The target was the BTB domain of mouse zinc finger and BTB domain-containing protein 17.

Target sequence: MDFPQHSQRVLEQLNQQRQLGLLCDCTFVVDGVDFKAHKAVLAACSEYFKMLFVDQKDVVHLDISNAAGLGQVLEFMYTAKLSLSPENVDDVLAVASFLQMQDI

Starting minibinder: DNDANKTYLTMTLKDVGLMELLLRATRVAYRVRKEMGGKINVELTLIKTKKGEDAIEFALIGSPANRRRARKIAREAIAEERRAQ

In silico complex, binder last:
């Protein structure tokens, strides 16, 4: 049996850092809203961010114009949970679809 | 063992990354909510199967009748996502 409490504890602390903007090395500005995050977490959850930050591929325009969707996807990356509502499901679809794309 | 107000389903997909799994799970939830006229709430949780594979657990939240109908819709939507791989 794994120790899932350890992993959960670590992610909870990283999520607190994200929400306070502490020790974050990545900032997205979407629709005038700042989203801070840890590149390591993003790259671990998303091939798009892995290519951007780890493989050092140049020029990836974050053509994400959906701040609400990005916030939901980031929350999922840090918590493994997502509550879908009539108000957010389209936003989540848009951002997850963009991040699944490997080519601009 | 189900929660009295929730019905659970699980979706795994072979050889997909986390964001593709989330995308396809969100499409399943979208279809369920749309066909139910919004009379069902859906929560997604990333879990590991006993074999260590990533999976999405869907929690369908609503009346017993709505949960039964939504479960049928969700099963069909999951099967469609699996065929589309």
């Amino acid at each position: 049996m794994d120790f899932p409490q350890h992993s959960q504890r670590v992610l909870e602390q990283l999520n607190q850092q994200r929400q306070l903007g502490l020790l974050c090395d990545c900032t997205f500005v979407v629709d005038g809203v700042d989203f801070k995050a840890h590149k390591a977490v993003l790259a671990a959850c998303s091939e798009y961010f892995k290519m951007l930050f780890v493989d050092q591929k140049d020029v990836v325009h974050l053509d994400i114009s959906n701040a609400a969707g990005l916030g939901q996807v980031l929350e999922f990356m840090y918590t493994a949970k997502l509550s879908l509502s009539p108000e957010n499901v389209d936003d989540v679809l848009a951002v997850a679809s963009f991040l699944q794309m490997q080519d601009i | 063992d189900n929660d009295a107000n929730k019905t659970y389903l699980t979706m795994t997909l072979k050889d997909v990354g986390l964001m593709e799994l989330l995308l396809r799970a969100t499409r399943v939830a979208y279809r369920v909510r749309k066909e139910m006229g919004g009379k069902i709430n859906v929560e997604l949780t990333l879990i590991k199967t006993k074999k260590g594979e990533d999976a999405i657990e869907f929690a369908l939240i609503g009346s017993p009748a709505n949960r039964r109908r939504a479960r049928k819709i969700a099963r069909e939507a999951i099967a469609e996502e699996r065929r589309a791989q």

All structures and outcomes described here were computed, so changes in affinity are predictions rather than measurements.

## Step 1: L23I

The starting design served as the first template. Its L23, in helix 1, rested against target A96, S97 and Q100. Swapping it for isoleucine lowered predicted affinity. I23 kept those neighbors, but binder T26 lost target V92 and binder Y30 lost target L93. Branching nearer the backbone may have altered how the helix sat.

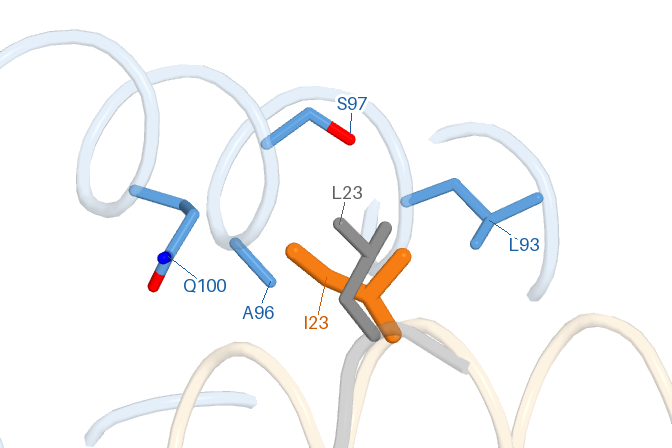
L23I beside target L93, A96, S97 and Q100, with the old side chain gray, the new one orange and target residues blue. Throughout, dashed lines are the polar contacts of just the one model drawn; some don't hold up in repeat predictions, and the text doesn't count them.

## Step 2: L22K+Y30Q

In the same helix, binder L22 touched target F76, and Y30 touched target V89 and L93. With L22K+Y30Q, predicted affinity fell sharply, and no reliable binding pose emerged. Placing charged and polar groups against hydrophobic residues was probably costly, though the swaps could not be judged separately.

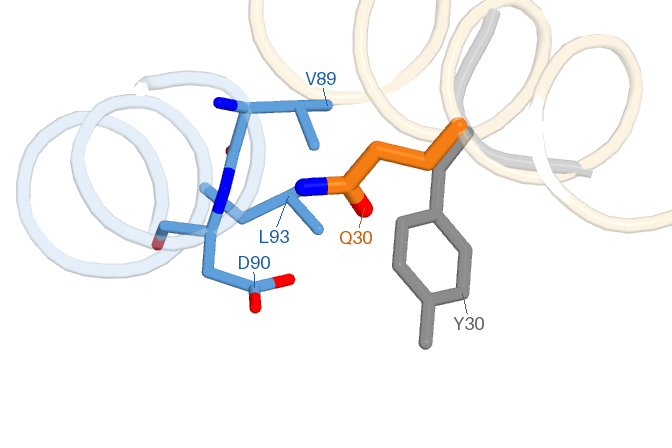
Y30Q, overlaid on the template's pose, near target V89, D90 and L93.

## Step 3: T26V+L44F+I56L

Binder T26, in helix 1, met target L84, V92 and L93. On strand 2, L44 touched target L82 and L84 and hydrogen-bonded to L82 backbone to backbone; on strand 3, I56 met target F76. The triple swap lowered predicted affinity. F44 kept its contacts and reached F76, but binder L46 lost F76 and V26 lost L84. The added ring may have displaced existing packing.

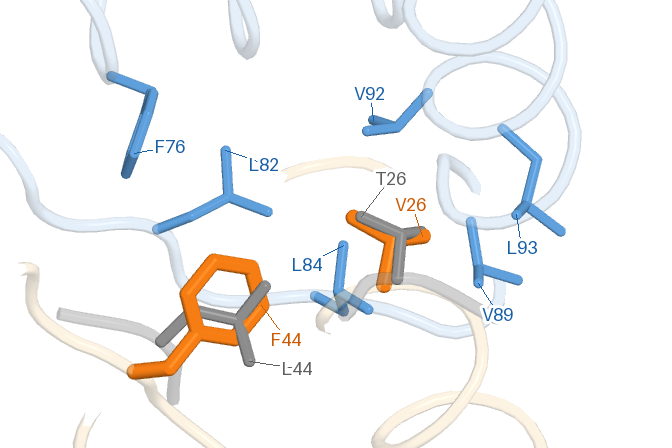
L44F and T26V among target F76, L82, L84, V92 and L93.

## Step 4: V42I

Binder V42, on strand 2, hydrogen-bonded through its backbone to that of target L84. Predicted affinity was essentially unchanged by V42I, and the template stayed. The bond persisted, as expected for an interaction that does not use the side chain.

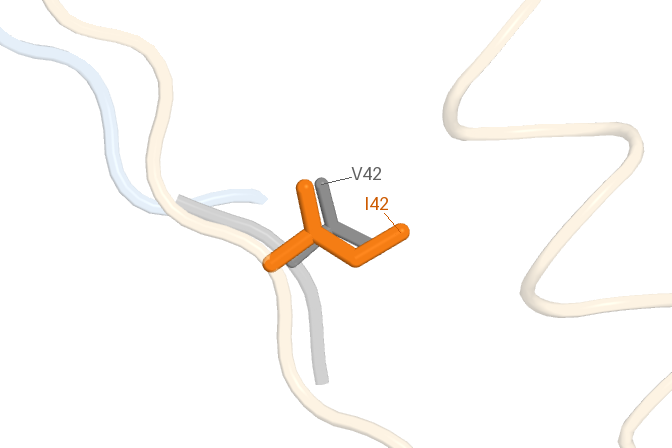
V42I, with no target residue near enough to draw.

## Step 5: I56M

Binder I56, against target F76, was next swapped alone, for methionine. Predicted affinity rose, and I56M entered the template. M56 still touched F76, while binder E20 lost a backbone hydrogen bond to target Q100. These contacts do not explain the gain; a flexible, unbranched chain may simply have fitted the ring better.

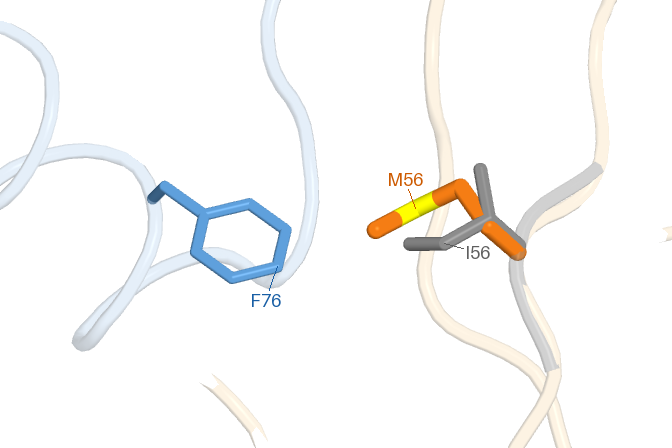
I56M beside target F76.

## Step 6: L23W+L46F+M56V

Binder L23 lay against target A96, S97 and Q100, and M56 against F76. On strand 2, L46 touched target F76 and A80 and paired with the A80 backbone. Together, the swaps caused a large fall in predicted affinity. W23 and F46 kept their partners, but V56 lost steady contact. Binder L22 gained target V73 and A96, and E20 lost its hydrogen bond to Q100. Crowding by the rings, valine's shorter reach, or both may have been responsible.

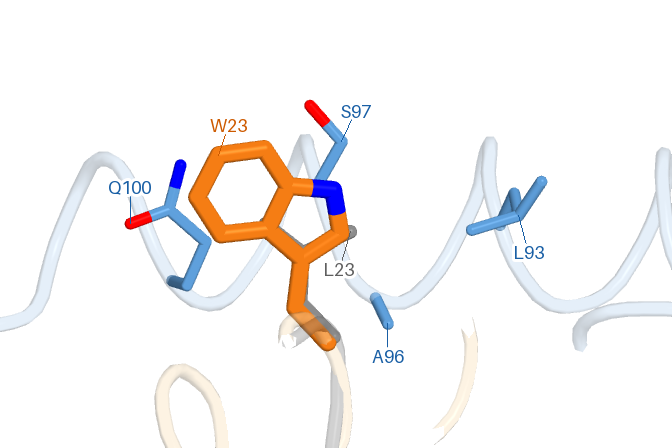
L23W with target L93, A96, S97 and Q100.

## Step 7: L22K+L44P

Binder L22 touched target F76, while L44 paired with target L82 and touched L84. Predicted affinity fell steeply after L22K+L44P, and the binder could not be placed with confidence. Proline lacks the backbone NH used in strand pairing, and lysine brings charge to a nonpolar site, so either could have disrupted the interface.

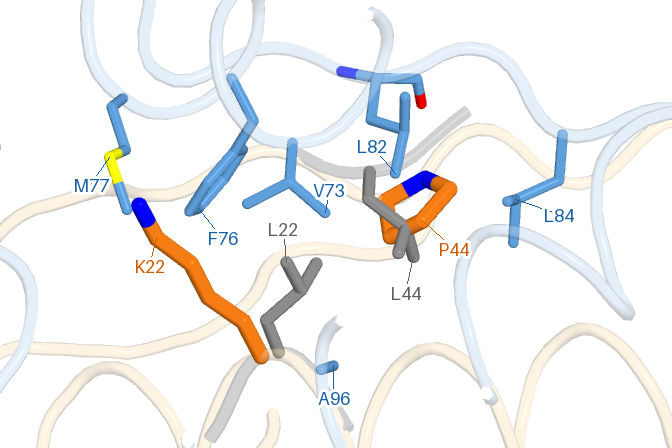
L22K+L44P, overlaid on the template's pose, near target V73, F76, L82 and L84.

## Step 8: M19Q

From helix 1, binder M19 reached target S46, F76, M77 and L99. M19Q alone sent predicted affinity far down and left the pose uncertain. Glutamine is similar in length but ends in a polar amide, suggesting that this largely hydrophobic pocket needs a nonpolar occupant.

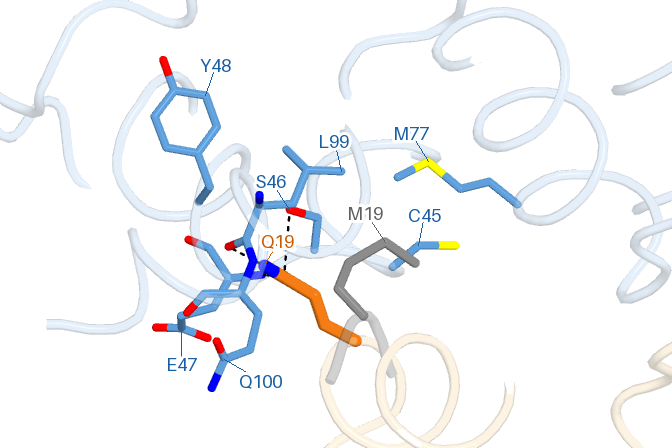
M19Q near target C45, S46, M77 and L99.

## Step 9: M19W+T26Y+R27Y

Binder M19 occupied that pocket, T26 lay by target L84, V92 and L93, and R27 only grazed L93. When all three became aromatic, predicted affinity fell heavily. No dependable pose remained to inspect, but the rings were plausibly too bulky for this helix face.

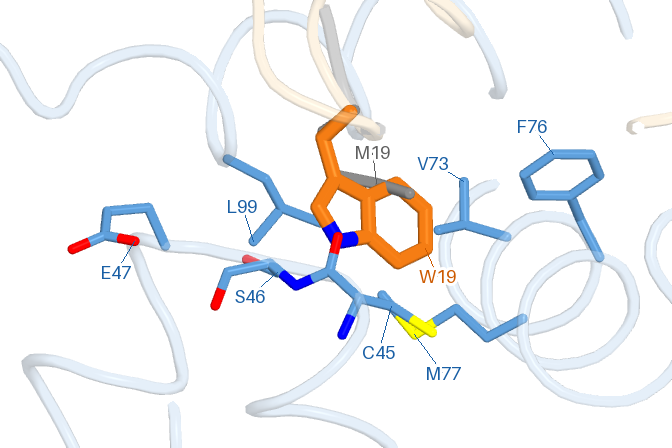
M19W, overlaid on the template's pose, near target S46, F76, M77 and L99.

## Step 10: E20R+L22Q+E43D

Binder E20 hydrogen-bonded to target Q100, L22 touched target F76, and E43, on strand 2, touched target S83. A large drop in predicted affinity followed these swaps, and the pose changed. R20 now met target L93, A96 and S97 and hydrogen-bonded to the M101 backbone, while Q22 and D43 had no stable partners. Lost hydrophobic packing at position 22 was a plausible cause, although never isolated.

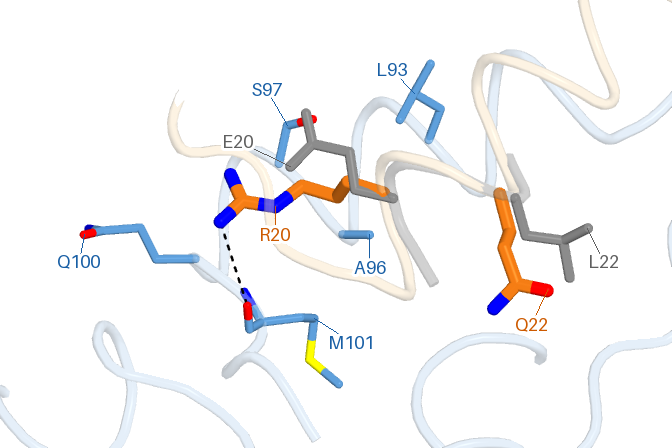
E20R+L22Q, with the template overlaid on the new pose, near target L93, A96, S97, Q100 and M101.

## Step 11: L18Q+L46A

Binder L18, in helix 1, touched target C45 and F76, and L46 touched target F76 and A80. Predicted affinity fell with L18Q+L46A. Q18 only brushed its partners, whereas A46 kept its contacts and backbone bond. Both swaps probably thinned the nonpolar cover around F76.

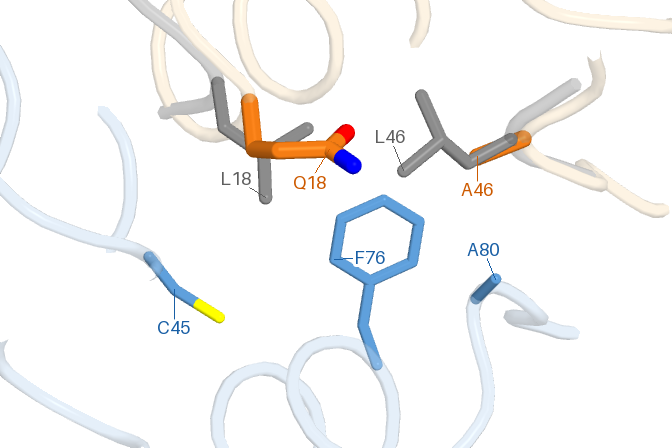
L18Q+L46A around target C45, F76 and A80.

## Step 12: L23I+R33K+V42I

Binder L23 touched target A96, S97 and Q100; R33, further along the helix, touched target S85 and P86; and V42 paired with target L84. This combination reduced predicted affinity. The swapped positions kept their contacts and K33 added L84, but binder M19 lost target L99. Given steps 1 and 4, L23I was the likeliest cause, though R33K may have contributed.

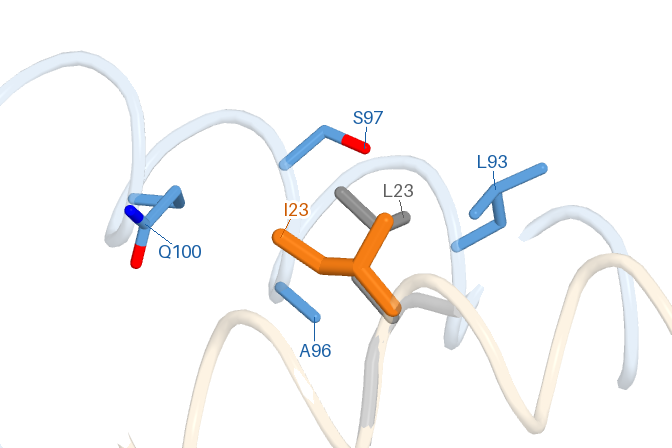
L23I against target L93, A96, S97 and Q100.

## Step 13: Y30L+E43Y

In this template, binder Y30 touched target V89 and E43 touched target S83. With Y30L+E43Y, predicted affinity fell. Both contacts survived and binder L22 gained target A96, so the contacts leave the fall unexplained.

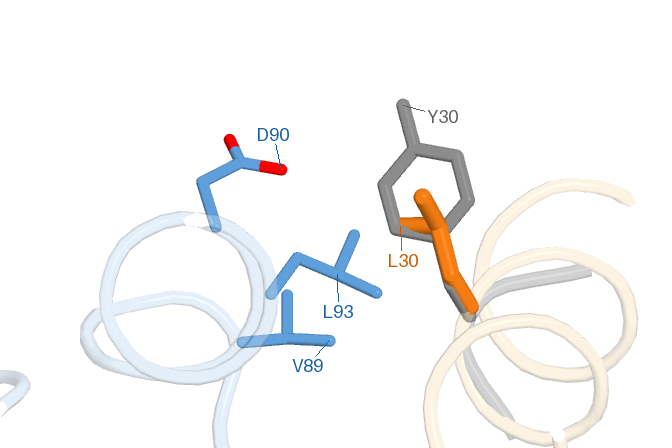
Y30L near target V89, D90 and L93.

## Step 14: L23K

Lysine replaced binder L23 against target A96, S97 and Q100. The fall in predicted affinity was large. K23 kept those neighbors, binder M19 gained target Q100, and binder L22 gained target V73 and A96. However, binder E20 lost its hydrogen bond to Q100 and T26 lost target L84. Partly burying a charge with no acidic partner probably outweighed the added contacts.

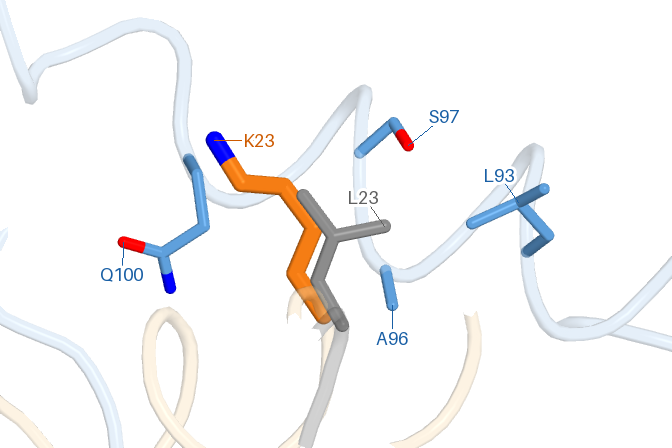
L23K beside target L93, A96, S97 and Q100.

## Step 15: Y30R+E43D

Binder Y30, on target V89, became arginine, and E43, on target S83, became aspartate. Predicted affinity rose, and both swaps joined I56M in the template. R30 lay along target V89 and L93 and formed a salt bridge with D90, while D43 added a hydrogen bond to S83. Arginine seems suited to crossing a nonpolar patch to reach an acid, but either swap could have supplied the gain.

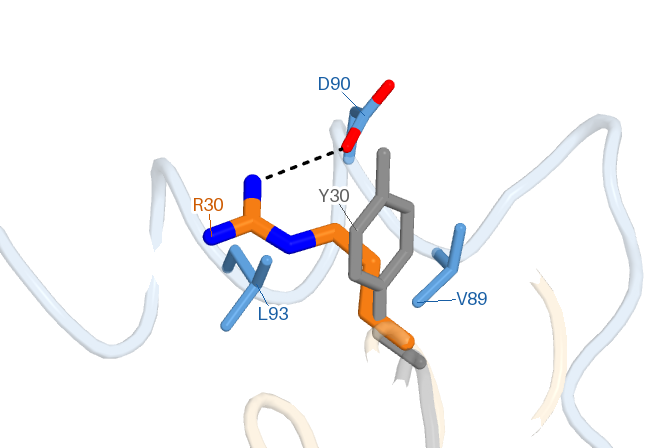
Y30R with target V89, D90 and L93.

## Step 16: R33M+V42I+K48H

Binder R33 now touched only target P86, V42 paired with target L84, and K48, on strand 2, had no lasting target contact. The swaps raised predicted affinity and were all kept. M33 spread across target L84, S85, P86 and V89, I42 retained the backbone bond, and H48 stayed unengaged. Binder N41 gained target S85, while E20 lost a hydrogen bond to Q100 and T26 lost L84. Methionine's broader hydrophobic packing was a plausible explanation, but it was never tested alone.

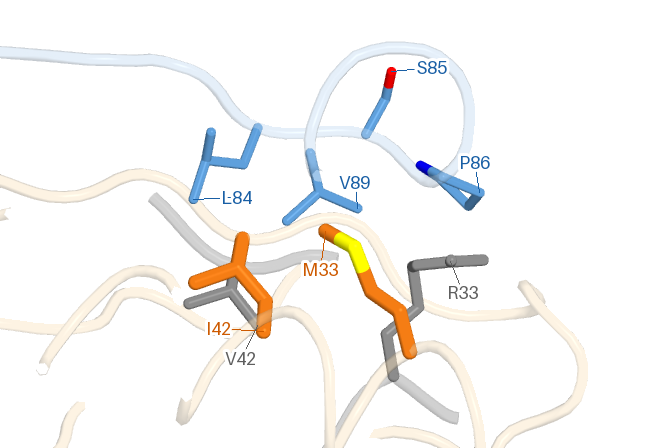
R33M+V42I near target L84, S85, P86 and V89.

## The final design and the target's preferences

The best design carried Y30R+R33M+V42I+E43D+K48H+I56M. Its predicted affinity was far above that of the start, and its interface was modelled with confidence.

Final sequence: DNDANKTYLTMTLKDVGLMELLLRATRVARRVMKEMGGKINIDLTLIHTKKGEDAMEFALIGSPANRRRARKIAREAIAEERRAQ

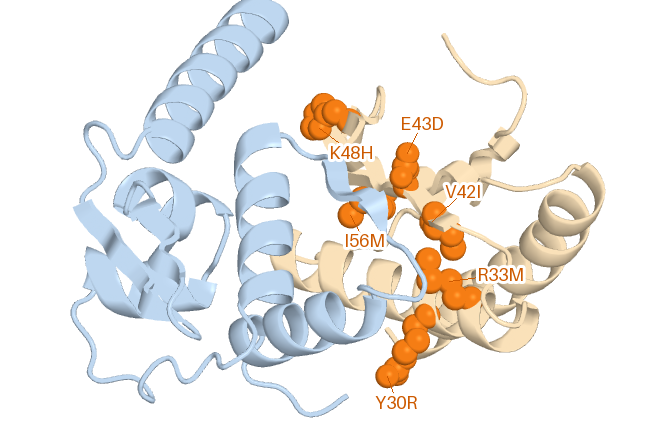
The final complex, with the target pale blue, the binder pale orange and side chains changed from the start as orange spheres.

The predictions favor nonpolar side chains around target F76, supplied by binder L18, M19, L22, L46 and M56, with L23 against target A96, S97 and Q100. Single swaps supported methionine over glutamine at 19, methionine over isoleucine at 56, and leucine over isoleucine or lysine at 23. Binder positions 42, 44 and 46 appear to need strand-compatible residues that pair with the backbones of target L84, L82 and A80.

On the less direct evidence of combined swaps, the predictions also favor a small residue at binder position 26, arginine at 30 reaching target D90, methionine at 33 by target P86 and V89, and aspartate at 43 bonding to target S83. They disfavor polar or charged replacements for the central leucines and methionine, added aromatic bulk in the packed interface, and proline in the pairing strand.